The binder covered a surface of a bacterial PadR-family transcriptional regulator that runs from a group of helices onto neighbouring strands and loops, mixing aromatic and charged side chains. Every structure and outcome here is a computed view of that interface, not a laboratory measurement.

Target sequence: MPTTATQLGLLQGTLDVLVLKALSWGPQHGHAVARLIRSSTDGAFEVLDGSLYAALHRMEERGWVEAEWGLSDRGKRAKFYRLTASGRQQLRAEVSAWQKYAVAVGKMLGAVAQPA

Starting minibinder, 69 residues: SEYLRWLRRDFSEEQIEEAFREAARLFRETSEQEFEEYIHELFDDGEHEKASAILFAYLVLKEEAEAAQ

The predicted pose of the binder on its target:
Amino acid sequence: MPTTATQLGLLQGTLDVLVLKALSWGPQHGHAVARLIRSSTDGAFEVLDGSLYAALHRMEERGWVEAEWGLSDRGKRAKFYRLTASGRQQLRAEVSAWQKYAVAVGKMLGAVAQPA
Amino acid sequence: SEYLRWLRRDFSEEQIEEAFREAARLFRETSEQEFEEYIHELFDDGEHEKASAILFAYLVLKEEAEAAQ
Repeated sequence: MPTTATQLGLLQGTLDVLVLKALSWGPQHGHAVARLIRSSTDGAFEVLDGSLYAALHRMEERGWVEAEWGLSDRGKRAKFYRLTASGRQQLRAEVSAWQKYAVAVGKMLGAVAQPA
Repeated sequence: SEYLRWLRRDFSEEQIEEAFREAARLFRETSEQEFEEYIHELFDDGEHEKASAILFAYLVLKEEAEAAQ
């Protein structure tokens, strides 16, 4: 039985743009990125740790982020990520693509009658 | 798998062995939802290194189980 406060699932590819956006505000360890996404979207999306950490590692392999080990607020070792120049370029491209997507979908969904 | 590659890049052999021991236990003894709650709690407690190692080890086991179908 569904609940009244069901979190939305992430569409494929949407997690990547949210991760890049979160890192555009500064370097963060992975768990902090998850918290930023949740707070910035008012908890609308469920961010699973497996999906998030896999995305971060793939972005590292692609050169969009780079990582260093450091200490979290609690003094524990954590891997911190930051955007590279390539990552900032990718973020701009992803935001542009999402904006075009959102406009196109909204145009059809907002139509009351079949357009002429 | 990519998860095993990331484990070997980020962690010592001792850490990997411990992570697989814990992941195997969790894979046998918990549902996926229970595992996700366990891992989330470790991250909330600040155990980032331990949590990420167990997470990737678990994903290796899950990937192997799915390939055997």

The binder's first helix lay against target H57, R58 and E61, its third reached target H31 and D49, and its fourth crossed target Y53 and W69. All substitutions were in the binder, each made on the best design so far, called the parent.

Round 1 introduced D44E/H48Y, a predicted upgrade to binding. The longer E44 kept the hydrogen bonds to target H31 and R74 and added a salt bridge to R35. Y48 still rested against target H29, H31 and A78 but also reached S72, while binder S52 met target Y53. Neither substitution could be credited alone, and both entered the parent.

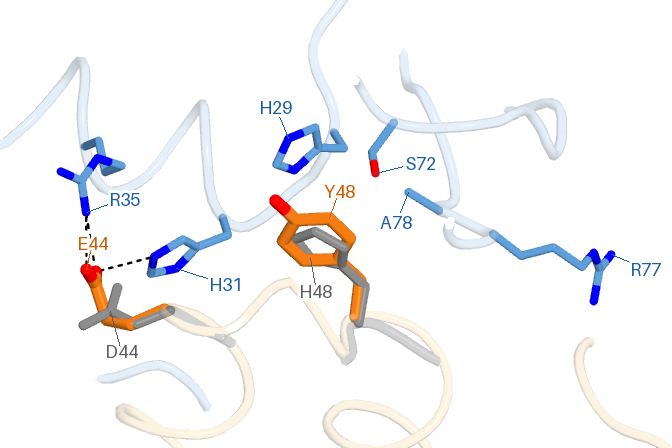
D44E/H48Y, with old side chains gray, new ones orange, and target residues including H29, H31, R35 and S72 blue. Throughout, dashed lines are the polar contacts of just the one model drawn; the text counts only contacts that most of the models share.

In round 2, the F43W form was predicted to grip the target far less tightly. Both rings at this third-helix position contacted target H31, D49 and Y53, but with tryptophan, binder L55 lost touch with target D49. The larger ring may have crowded the site.

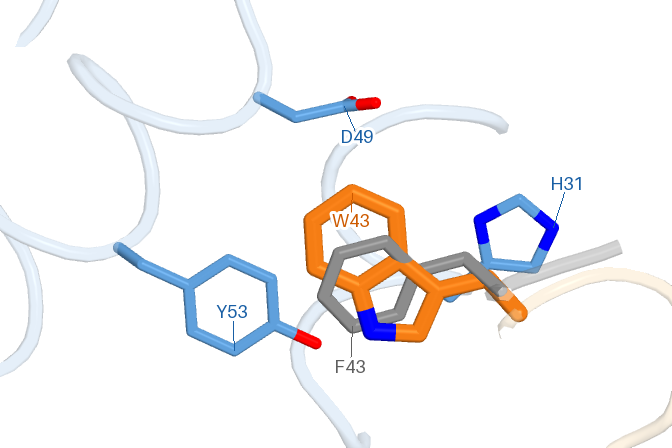
F43W beside target H31, D49 and Y53.

In round 3, the binder bearing W6E was modelled as engaging far less tightly than the parent. In the first helix, tryptophan had covered target A54, H57, R58 and E61. Glutamate found polar partners in target H57 and K79, but gave up that broad packing and sat near the like-charged E60. Salt bridges from binder E2 and R5 also disappeared.

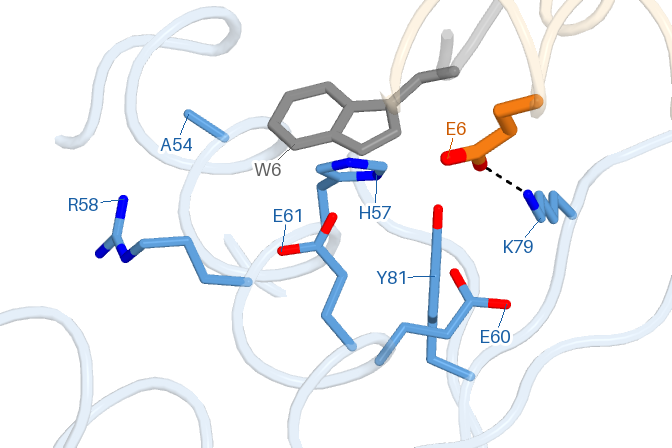
W6E among target A54, H57, R58, E60, E61 and K79.

Round 4 tried D10R, a large downgrade to predicted binding. The first-helix aspartate had hydrogen-bonded to target H57, touched W69 and paired with K79. The variant could not be placed reliably, so repulsion between arginine and target K79 was only a plausible explanation.

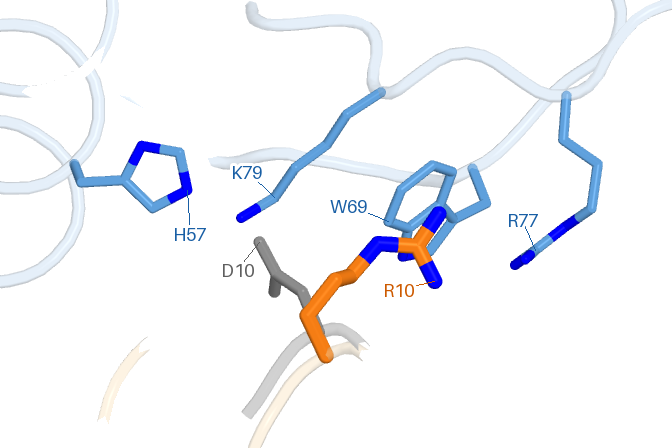
D10R laid onto the parent's pose, near target H57, W69, R77 and K79.

The G46R form in round 5 had a much weaker computed grip. Glycine, in the loop after the third helix, had only grazed target R74 and K76. Arginine pressed against target R74, bringing positive charges together, and binder E44 lost its backbone hydrogen bond to that residue. Losing glycine's flexibility may also have mattered.

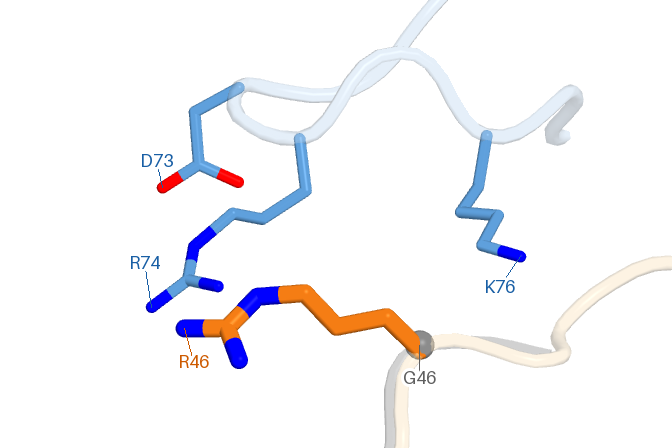
G46R beside target D73, R74 and K76.

With F43L in round 6, the binder was expected to engage more tightly than the parent. Leucine kept phenylalanine's partners, target H31, D49 and Y53, so the contacts alone did not explain the gain. A smaller hydrophobic side chain perhaps fitted more comfortably. L43 was carried forward.

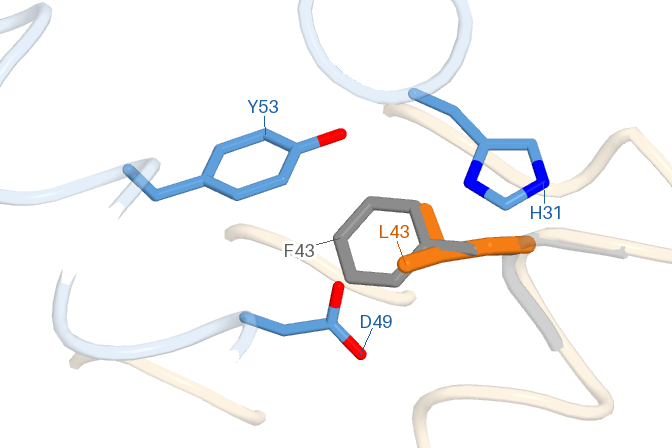
F43L beside target H31, D49 and Y53.

Round 7 combined E44I/Y48V, which amounted to a large predicted downgrade. No dependable bound arrangement emerged. Isoleucine could not reproduce glutamate's side-chain hydrogen bond to target H31, and valine offered less surface than tyrosine had spread over target H29, H31, S72 and A78. Either loss might have been responsible.

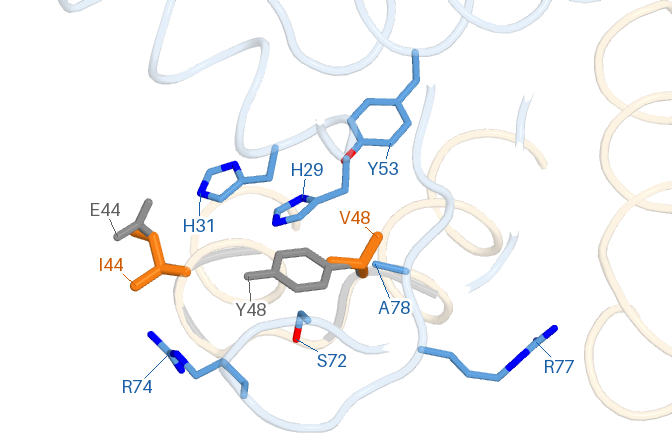
E44I/Y48V laid onto the parent's pose, near target H29, H31, S72, R74 and A78.

Round 8 repeated W6E on the L43 parent, and this form was predicted to hold far less tightly. Glutamate touched target H57 and paired with K79, but lacked tryptophan's packing against A54 and R58 and lay near both E60 and E61. Binder D10 also lost its hydrogen bond to target H57, suggesting a disturbance along the first helix.

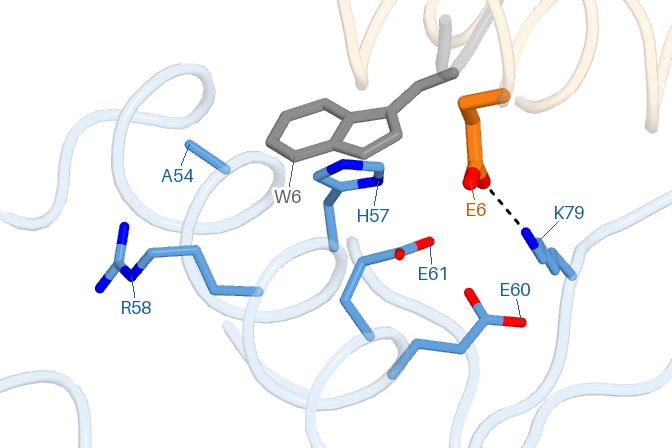
W6E with target A54, H57, R58, E60, E61 and K79.

In round 9, the binder bearing E44L/L55P was computed to engage much more weakly than the parent. Its position on the target was uncertain. Leucine removed the group that had hydrogen-bonded to target H31, while proline replaced a side chain lying against target D49, G50 and Y53 and probably distorted the fourth helix. The two effects could not be separated.

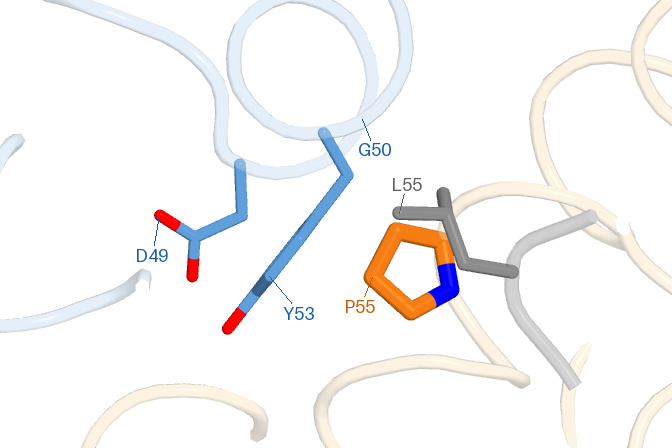
L55P near target D49, G50 and Y53.

Round 10 brought E36D, roughly neutral for predicted binding. Either acid at this third-helix position merely brushed target L48 and D49, which probably explained the tolerance. Binder E44 recovered its intermittent salt bridge to target R35, while binder L55 slipped off target D49. The parent kept E36.

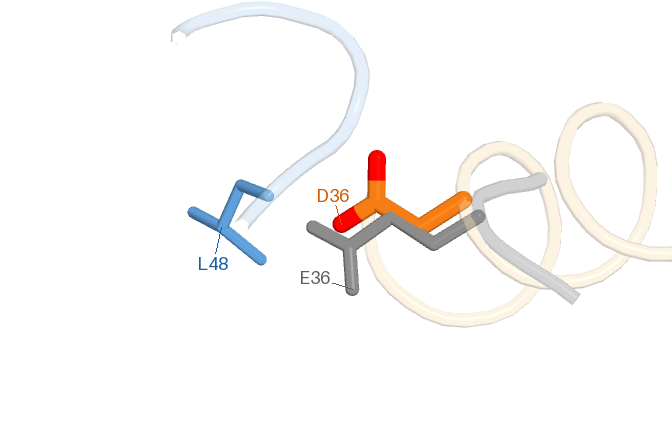
E36D near target L48.

In round 11, the Y3W form had a far looser modelled grip. Tyrosine in the first helix had scarcely reached target A54 and R58. Tryptophan settled against A54, but the salt bridge from binder E2 to target R58 was lost. That exchange did not clearly account for so large a drop.

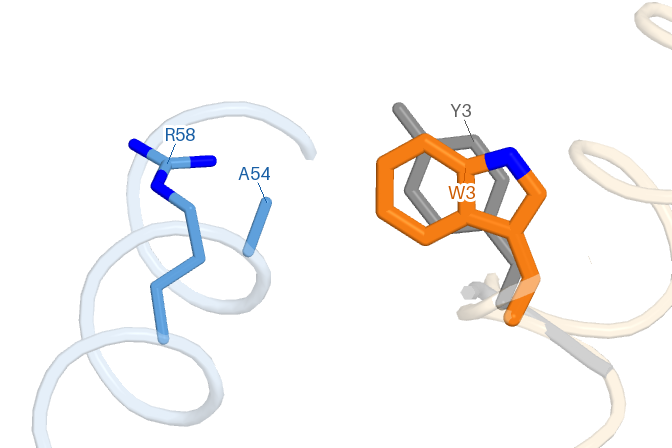
Y3W beside target A54 and R58.

Carrying D10E in round 12, the binder was predicted to engage far less tightly than the parent. Glutamate kept the salt bridge to target K79 and hydrogen-bonded to W69, but lost H57 and approached the acidic E60. Binder E2 and R5 lost their salt bridges too. With the charge unchanged, side-chain length appeared to matter.

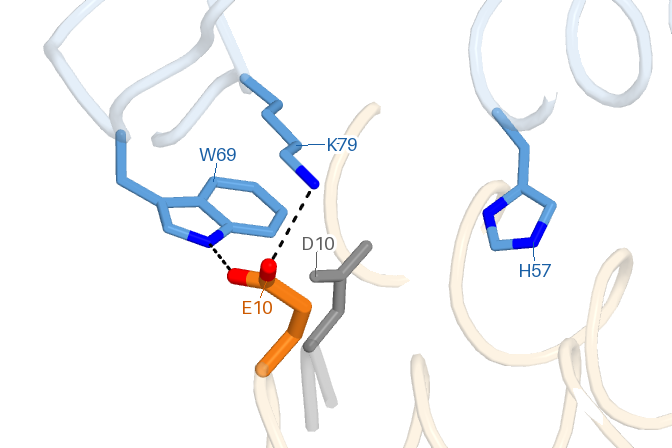
D10E beside target H57, W69 and K79.

Round 13 paired W6E/Y48D, a steep downgrade in computed binding. E6 again traded broad aromatic packing for contacts with target H57 and K79, close to E60. D48 hydrogen-bonded to target H29 and touched A78, but no longer reached H31 or S72. Since W6E had already fared badly alone, the cost of Y48D remained unclear.

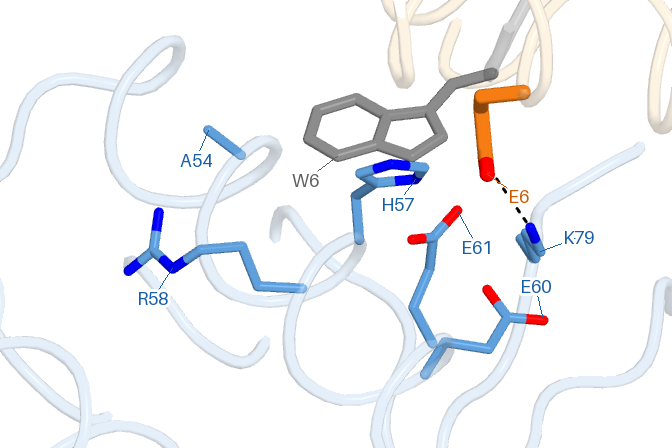
W6E near target A54, H57, R58, E60, E61 and K79.

In round 14, the S52M form was expected to grip more tightly. Serine in the fourth helix had touched only target Y53, whereas methionine also reached H57, W69 and K79. Its long, flexible, nonpolar side chain seemed to fill space between the target's helix and strands. Binder E44 also paired with target R35 again, and M52 joined the parent.

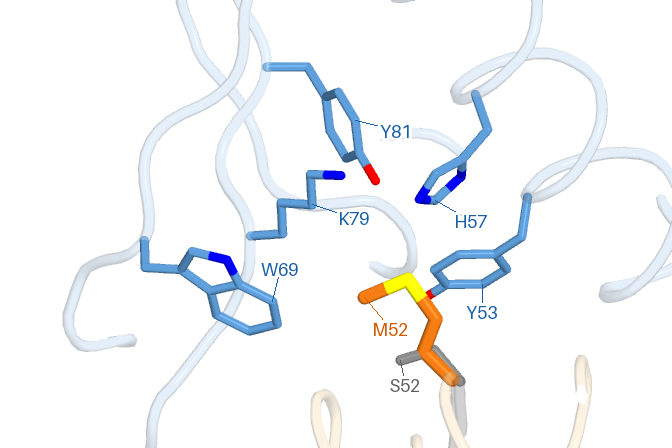
S52M among target Y53, H57, W69, K79 and Y81.

The binder bearing R5Y/L43T in round 15 was modelled as engaging far more loosely than the parent. Y5 barely met target E61, arginine's former salt-bridge partner. The small, polar T43 hydrogen-bonded to target H31 but gave up D49 and Y53, and binder E44 lost its bonds to target H31 and R35. Either substitution could have driven the decline.

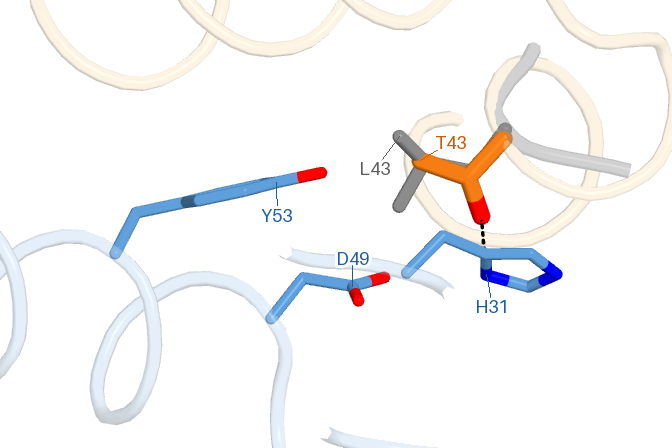
L43T beside target H31, D49 and Y53.

Round 16 tested D10H, a major downgrade to predicted binding. Histidine hydrogen-bonded to target W69 and K79, but lacked aspartate's charge pairing with K79 and its bond to H57. Binder E2, R5 and R9 all lost salt bridges, suggesting that the first helix had shifted.

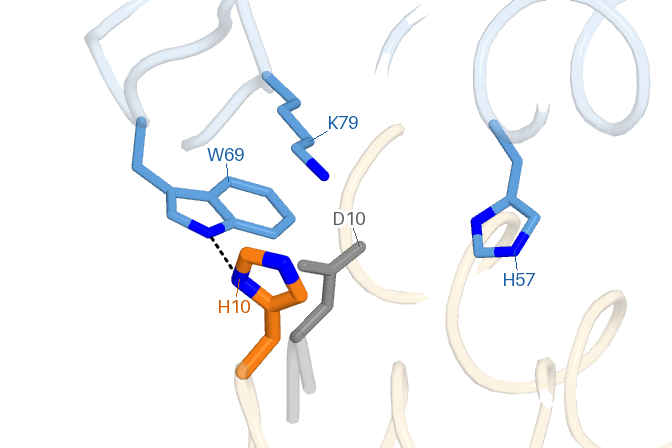
D10H beside target H57, W69 and K79.

The best design overall carried F43L/D44E/H48Y/S52M. It was predicted to bind far better than the start, with a confidently modelled interface.

Final sequence: SEYLRWLRRDFSEEQIEEAFREAARLFRETSEQEFEEYIHELLEDGEYEKAMAILFAYLVLKEEAEAAQ

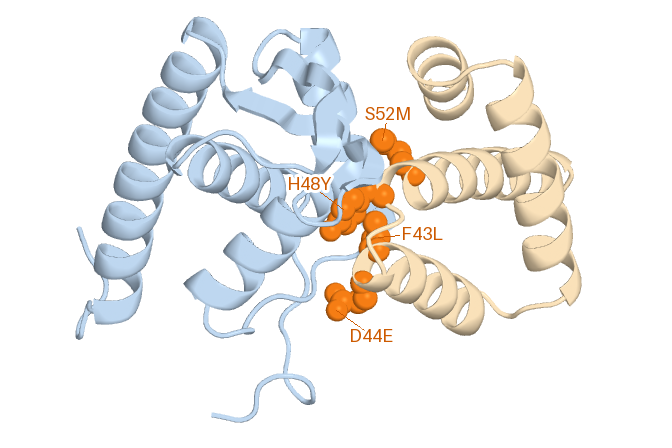
The whole final complex, with the target pale blue, the binder pale orange, and side chains that differ from the start as orange spheres.

Against this target, the predictions favored a first helix with a broad aromatic at binder position 6 and a short acid at position 10, where aspartate linked target H57 and K79. Around them, binder E2, R5 and R9 paired with target R58, E61 and E60. In the centre, they favored flexible hydrophobic side chains: leucine at 43 against target H31, D49 and Y53, and methionine at 52 spanning target Y53 to W69, supported by binder L55 and F56. Glutamate at 44 and tyrosine at 48 were favored as a pair around target H31.

The predictions argued against glutamate at binder position 6, a longer acid, histidine or arginine at 10, tryptophan at 3 or 43, and arginine in place of G46 beside the target's basic R74. Proline at 55, threonine at 43, tyrosine at 5, nonpolar residues at 44 and small ones at 48 also looked unfavorable, though they were seen only in combinations.